Student: How can a small protein grip a site that mixes oily side chains, charged groups and an exposed strand edge, covering the greasy parts while giving the polar ones partners? The target is the preprotein translocase subunit SecB from an unclassified Thauera, possibly just one domain of it.

Target sequence: MLSLQSIYLRGGAMEMNEGFHPNLPGIRMLPLFRNADCKCSCNTTQLQAEDGAEQTLHWCQFISRFQFVYVRPKEDGSQHEEDEIETHRLASITAEIAAVYNLSGDALPDAETLHHWASNNVLLHTWPYWREYCHNTLLRMGLPVTMIPLISLAPPQGQDAAAE

Starting minibinder: MSDEKRKLTIIVNGKKTEYEVTKEEAMKLVREAFKKYGGEPYSYNFRSAMRIMKAMLDDGMDEIKIFFDPDGNGKFDPPLLTFYNRER

This is the structural model for those sequences.
Amino acid sequence: MLSLQSIYLRGGAMEMNEGFHPNLPGIRMLPLFRNADCKCSCNTTQLQAEDGAEQTLHWCQFISRFQFVYVRPKEDGSQHEEDEIETHRLASITAEIAAVYNLSGDALPDAETLHHWASNNVLLHTWPYWREYCHNTLLRMGLPVTMIPLISLAPPQGQDAAAE
Amino acid sequence: MSDEKRKLTIIVNGKKTEYEVTKEEAMKLVREAFKKYGGEPYSYNFRSAMRIMKAMLDDGMDEIKIFFDPDGNGKFDPPLLTFYNRER
Repeated sequence: MLSLQSIYLRGGAMEMNEGFHPNLPGIRMLPLFRNADCKCSCNTTQLQAEDGAEQTLHWCQFISRFQFVYVRPKEDGSQHEEDEIETHRLASITAEIAAVYNLSGDALPDAETLHHWASNNVLLHTWPYWREYCHNTLLRMGLPVTMIPLISLAPPQGQDAAAE
Repeated sequence: MSDEKRKLTIIVNGKKTEYEVTKEEAMKLVREAFKKYGGEPYSYNFRSAMRIMKAMLDDGMDEIKIFFDPDGNGKFDPPLLTFYNRER
């Protein structure tokens, strides 16, 4: 059994291109959202209580990585190639949001069990933190707020936990 | 509105394929791409990506790009999902 122990911002960055000011007149910018693979690690930690008793803590950490970017549109209106996103970047917000779960059993779960559980839980638990971080960071940067959309669980019958 | 088409670009090791597809067609194509190029079939990242993509498409994003780098030669951690709102 996994229980949520904490969610925290493990890493964060906000950047603005050197020649960009939030109040430049006439500047056009396009919002884009990016996400990369979530990293998972499961660990066992030996702890010693104040009375000298040894305790074993089993825990898993999932690190979700999200990015929001404002980019300058290309002069010809064409879509940005991946390397052009950086060269057209006006501003970016990057977040690594960690979710830590304590395990109630004596053994770490196998990879399939963990990934099945994570597919139903980790994104749901971390997405609101990304939404809040992105929203408030845009405000602090003086940039227009683009709303990160809400998510909900998909109907479970269409979800294949053992998908090939 | 439910049949509105949007641009989907699937990039595998730098080779891109472009589609003009409905939301349902985009979800199907990306699911198939994950099976071919996304690594472990039970990966959290596969299921998480599909949920994010559904949320973005439901919110009205009209351009989607997904990058796979099964050879491990790219600059980005694959799979990388990118969503755009085009100007109207």

Tutor: The starting binder pairs its fourth strand with the target's F33 and N35 and lays its second helix against the target's L123 and W127. All structures and binding outcomes here are computed, not measured. Each design alters the best binder so far, called the template, and is compared with it.

Student: What does S43R+K65T+L81W do?

Tutor: It ranks worse. On the binder's third strand, T65 loses the lysine's hydrogen bond to the target's H80 backbone, probably for lack of reach. W81 keeps its strand pairing with target N35, and R43 only brushes target D37. No single change can be blamed.

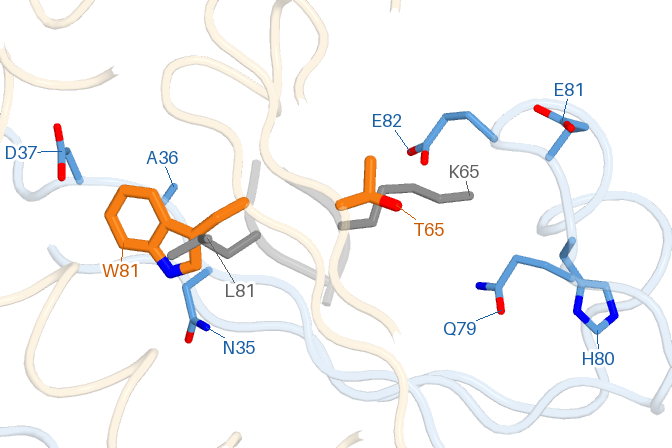
L81W and K65T near target N35 and H80, with old side chains gray, new ones orange and target residues blue. Only one of the repeated predictions is pictured each time, with dashes for its possible hydrogen bonds; the discussion ignores those that don't recur across predictions.

Student: And R51W, in the second helix?

Tutor: It ranks about the same, so the template stays. Arginine hydrogen-bonds to target N120, whereas tryptophan rests against target N120, L123 and P155. The broader contact may offset the lost bond.

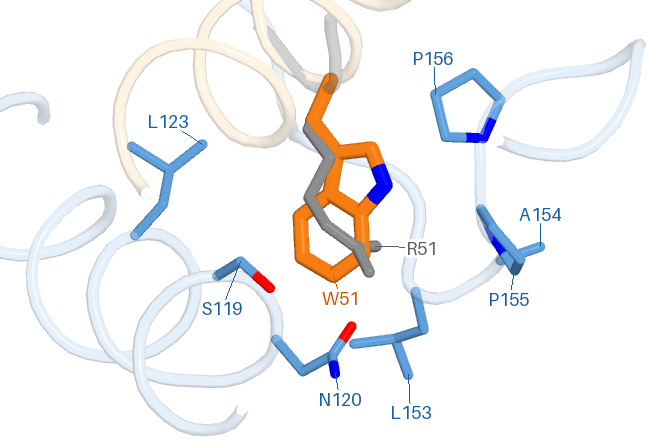
R51W with target N120, L123 and P155.

Student: What about A55F, a turn along that helix?

Tutor: It is predicted to diminish binding. The ring keeps alanine's contact with target I151 and adds S152, but binder I52 loses target W127. Extra bulk may unsettle the helix.

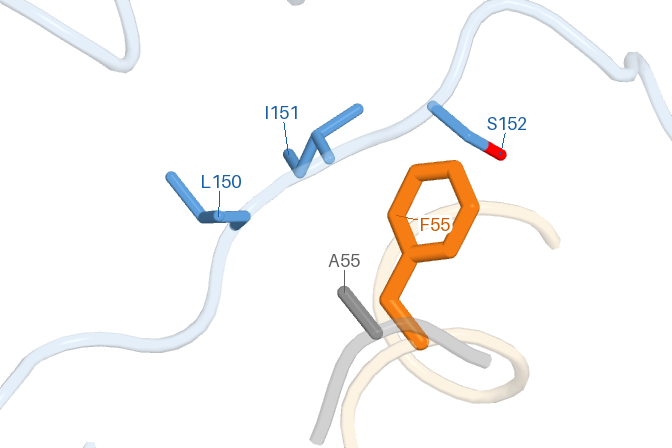
A55F with target L150, I151 and S152.

Student: And A55G?

Tutor: This also ranks worse. Without the methyl group, the position only skims target P149 to I151, and glycine generally weakens helices. Alanine seems to suit the space.

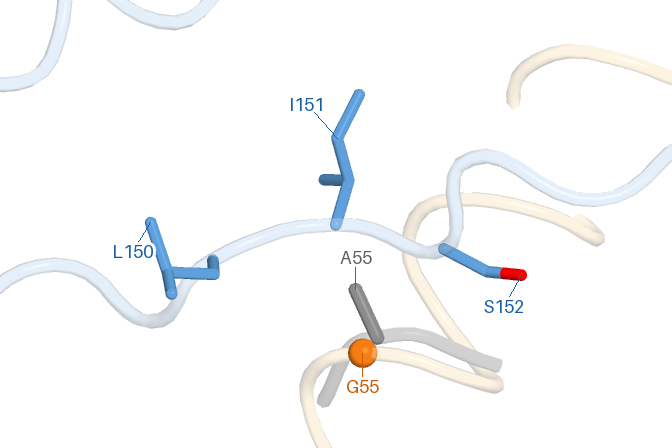
A55G with target L150, I151 and S152.

Student: How does Y44F+R47V+M61F fare?

Tutor: It is predicted to boost binding and becomes the template. In the second helix, F44 keeps target C38, H115, A118 and S119, and exchanges V122 for F62, surroundings that may suit a ring without a hydroxyl. V47 keeps target S119 and adds P156. Loop residue F61 gives up methionine's contact with target F33, while strand pairing extends to target P31. The changes share the credit.

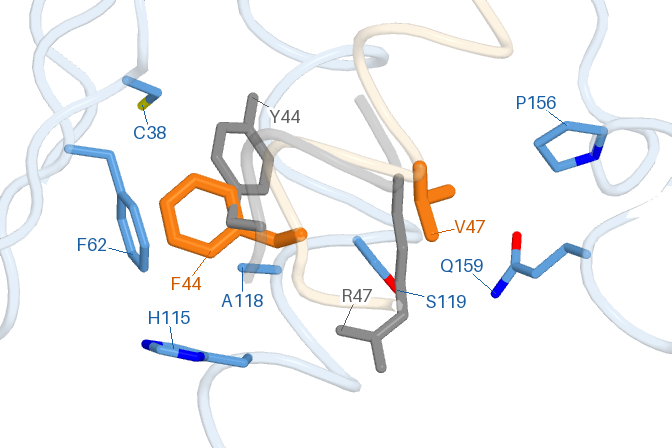
Y44F and R47V with target C38, F62, H115, S119 and P156.

Student: What happens with I64M+L81V+T82I?

Tutor: It ranks far worse. On the fourth strand, V81 loses its backbone bonds to target N35, and I82 loses threonine's close fit with target L32 and R34. M64, like isoleucine, hardly reaches target Q79. The loosened strand may contribute, but the changes are not separated.

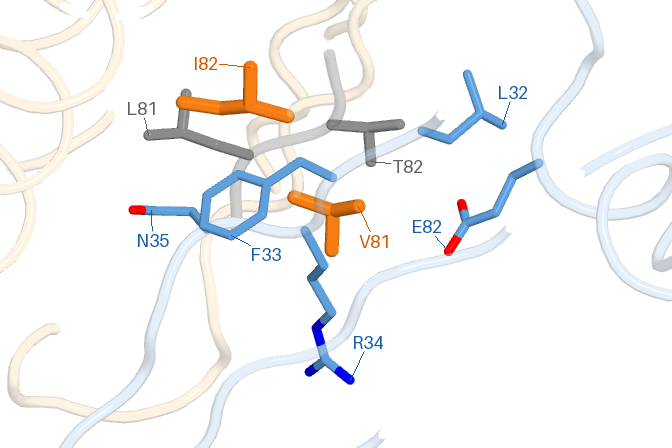
L81V and T82I along target L32 to N35.

Student: And K65L?

Tutor: The change is predicted to destabilize the complex. Leucine leans on target Q79 but cannot donate lysine's hydrogen bond to the target's H80 backbone. Together with the threonine design, this suggests a long polar side chain belongs here.

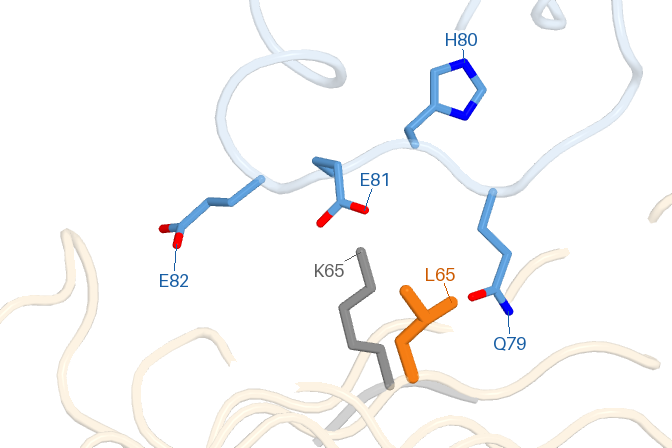
K65L with target Q79 to E82.

Student: What comes of T9S+L81H+F83W?

Tutor: The ranking is essentially unchanged, and the template stays. On the first strand, S9 loses threonine's hydrogen bond to target Q79. H81 and W83 lose their pairing with target N35 and F33, although binder M56 regains target W127. The contacts do not explain why this costs so little.

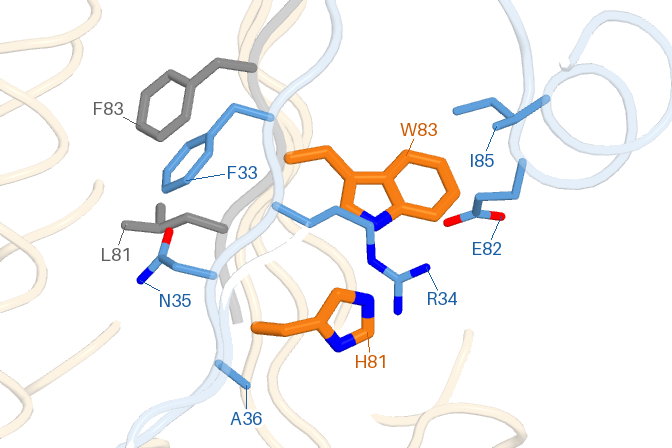
L81H and F83W near target F33 and N35, with the old binder laid onto the new pose.

Student: What about A49H, in the second helix?

Tutor: It is predicted to stabilize the complex and is carried forward. Alanine had no lasting target contact, while histidine hydrogen-bonds to target N35 and D37 and sits against A36. A ring that can donate and accept hydrogen bonds plausibly suits this polar patch, even though binder L80 and L81 give up some backbone bonding to target N35.

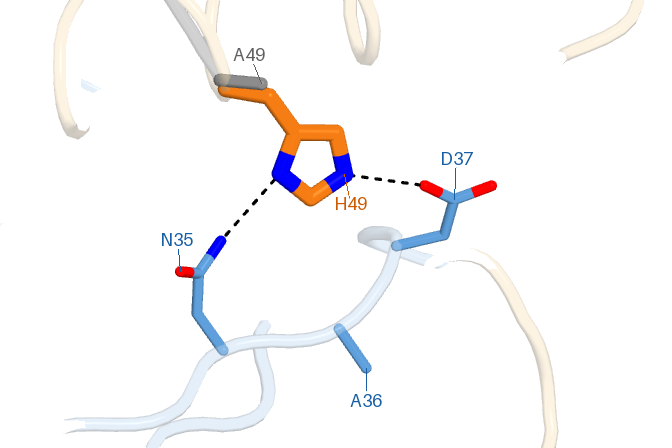
A49H with target N35, A36 and D37.

Student: How about E24T+N45V+V47F?

Tutor: Predicted binding diminishes sharply. N45 touched target D37 and hydrogen-bonded to the target's C38 backbone, and valine does neither. Binder H49 also loses its bond to target D37. F47 extends to target A161, while T24, in the first helix, stays clear. Disrupted polar contacts are a likely cause, though no change is isolated.

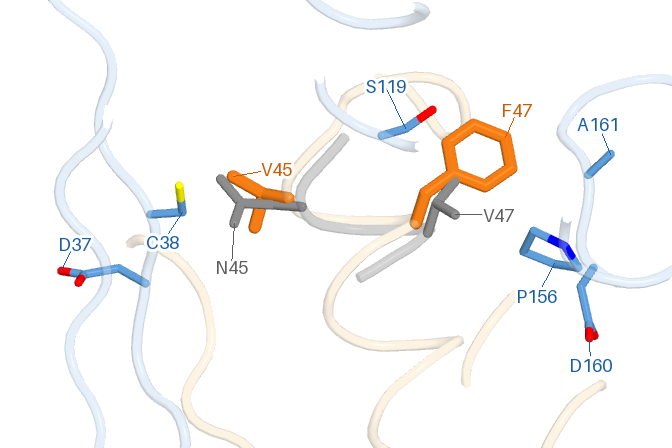
V47F and N45V with target D37, C38, S119 and A161.

Student: And T9H+K35H+R51Q?

Tutor: That design ranks much worse. H9 loses the hydrogen bond to target Q79, and Q51 swaps its bond to target N120 for contact with L123 and L153. Binder position 35 stays off the interface. Earlier designs lost each of those bonds at little cost, so neither alone is a convincing explanation. Binder F44 and H49 also shed contacts.

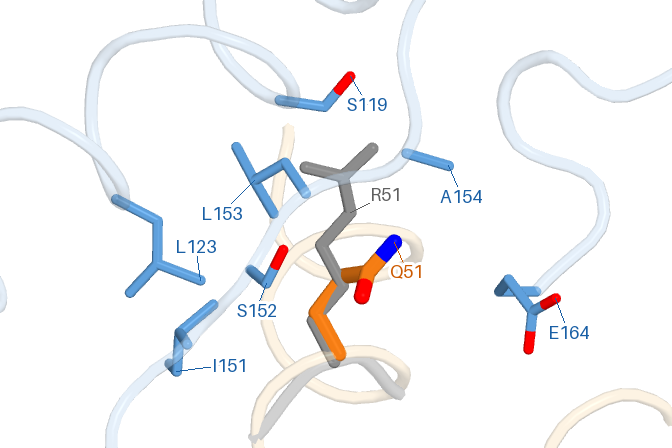
R51Q with target S119, L123 and L153.

Student: What does M27Y+I52L+Y84R give?

Tutor: It is predicted to destabilize the complex severely. In the second helix, L52 keeps target N35 and W127 but loses F33 and L123. On the fourth strand, Y84 lay against target L32, Q79 and H80, bonding to the H80 backbone, whereas arginine only grazes them. Y27 stays away from the target. Either poorer fit could matter.

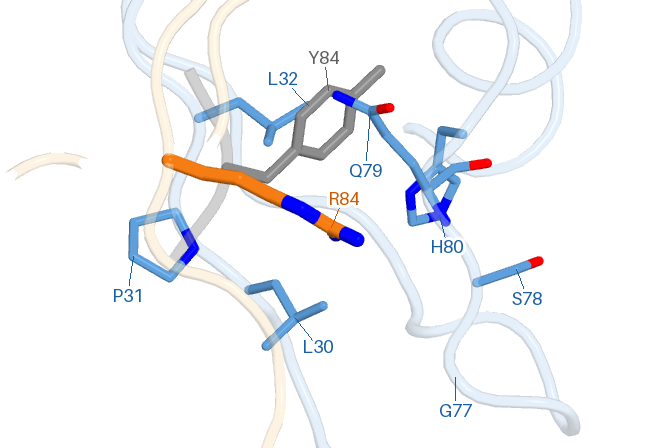
Y84R with target L32, Q79 and H80.

Student: What about N85G, just past the fourth strand?

Tutor: It ranks better and becomes the template. Glycine gives up asparagine's side-chain contact with target P31 but keeps the backbone hydrogen bond, and binder F61 now settles against target P31 and T146. Removing the side chain may make room for that ring or let the loop bend more easily.

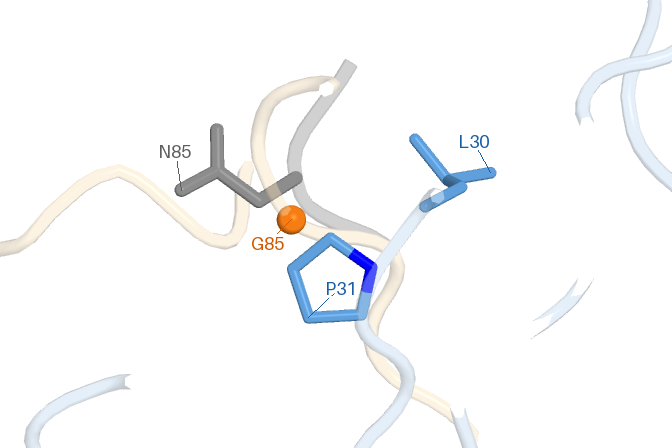
N85G with target L30 and P31.

Student: How does L81F compare?

Tutor: Predicted binding holds level, so leucine stays. Both residues pair with target N35 through the backbone, which may be why the ring adds little.

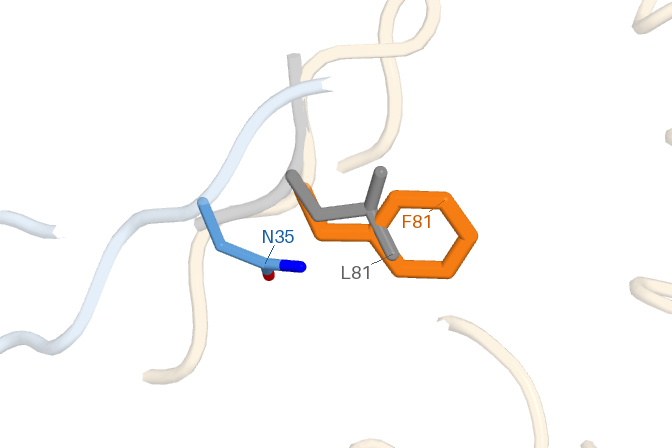
L81F with target N35.

Student: And L81Y?

Tutor: It ranks far worse. The backbone bond to target N35 survives, but binder D77 and L80 lose contact with target R65 and R34, respectively. Since phenylalanine is tolerated, the hydroxyl is suspect, though the contacts do not show why it costs so much.

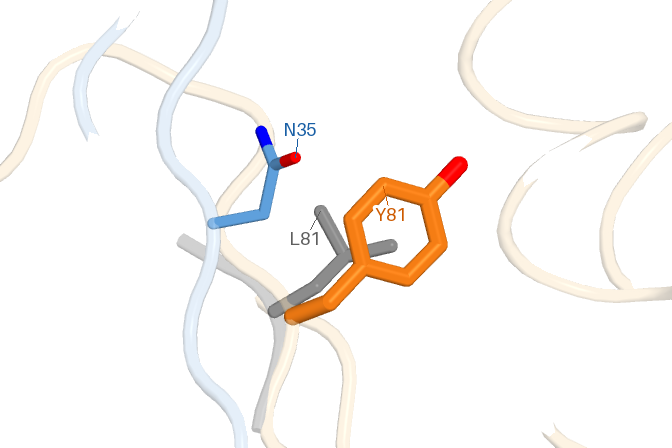
L81Y with target N35.

Student: What happens with R31L+S43G+A55V?

Tutor: It is predicted to diminish binding greatly. The binder shifts position, and its F44 loses target C38 and F62. V55 loses alanine's light contact with target P149 to I151, G43 only brushes target A111, and position 31 stays off the interface. Glycine and valine both form helices poorly, which may disturb the second helix, but their effects cannot be separated.

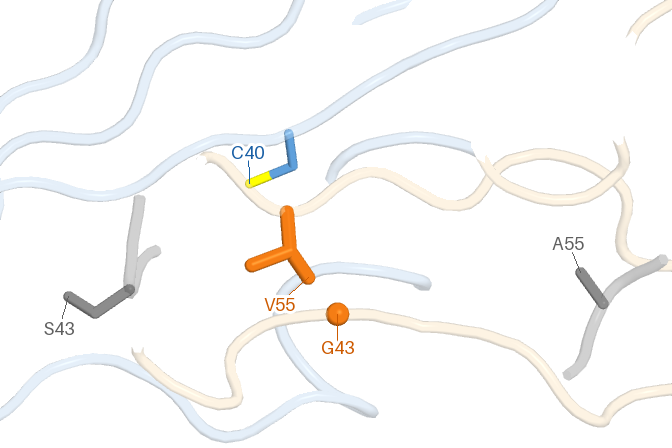
A55V and S43G with target C40, the old binder laid onto the new pose.

Student: Which design is best overall?

Tutor: The one carrying Y44F+R47V+M61F+A49H+N85G. It ranks far better than the start, and its interface is predicted with confidence.

Final sequence: MSDEKRKLTIIVNGKKTEYEVTKEEAMKLVREAFKKYGGEPYSFNFVSHMRIMKAMLDDGFDEIKIFFDPDGNGKFDPPLLTFYGRER

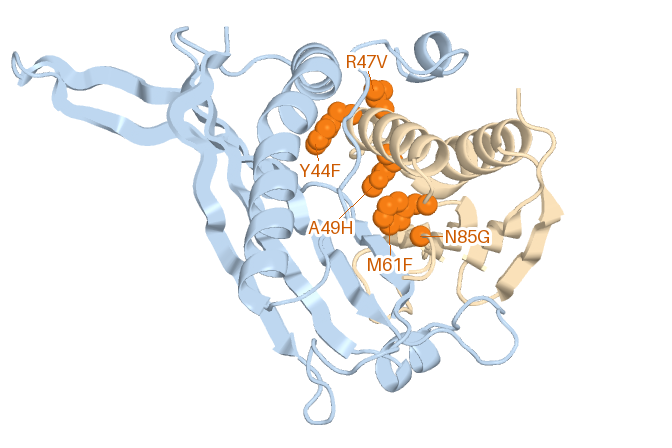
The final complex, with the target pale blue, the binder pale orange and side chains that differ from the start as orange spheres.

Student: So what does this target want from a binder?

Tutor: The predictions favor a strand and a helix working together. Binder positions 81, 83 and 85 pair through their backbones with target N35, F33 and P31, with glycine preferred over asparagine at 85. Along the helix, the best design sets an aromatic ring at 44 near target F62 and H115, and oily I52 and M56 against target F33 and W127, with F61 alongside. Position 55 does best as alanine.

Polar parts of the site favor hydrogen-bonding partners, notably histidine at binder position 49 and lysine at 65. Binder N45 and Y84 look worth keeping, though they were replaced only in combination, while position 51 accepts arginine or tryptophan. The predictions argue against phenylalanine or glycine at 55, leucine at 65 and tyrosine at 81.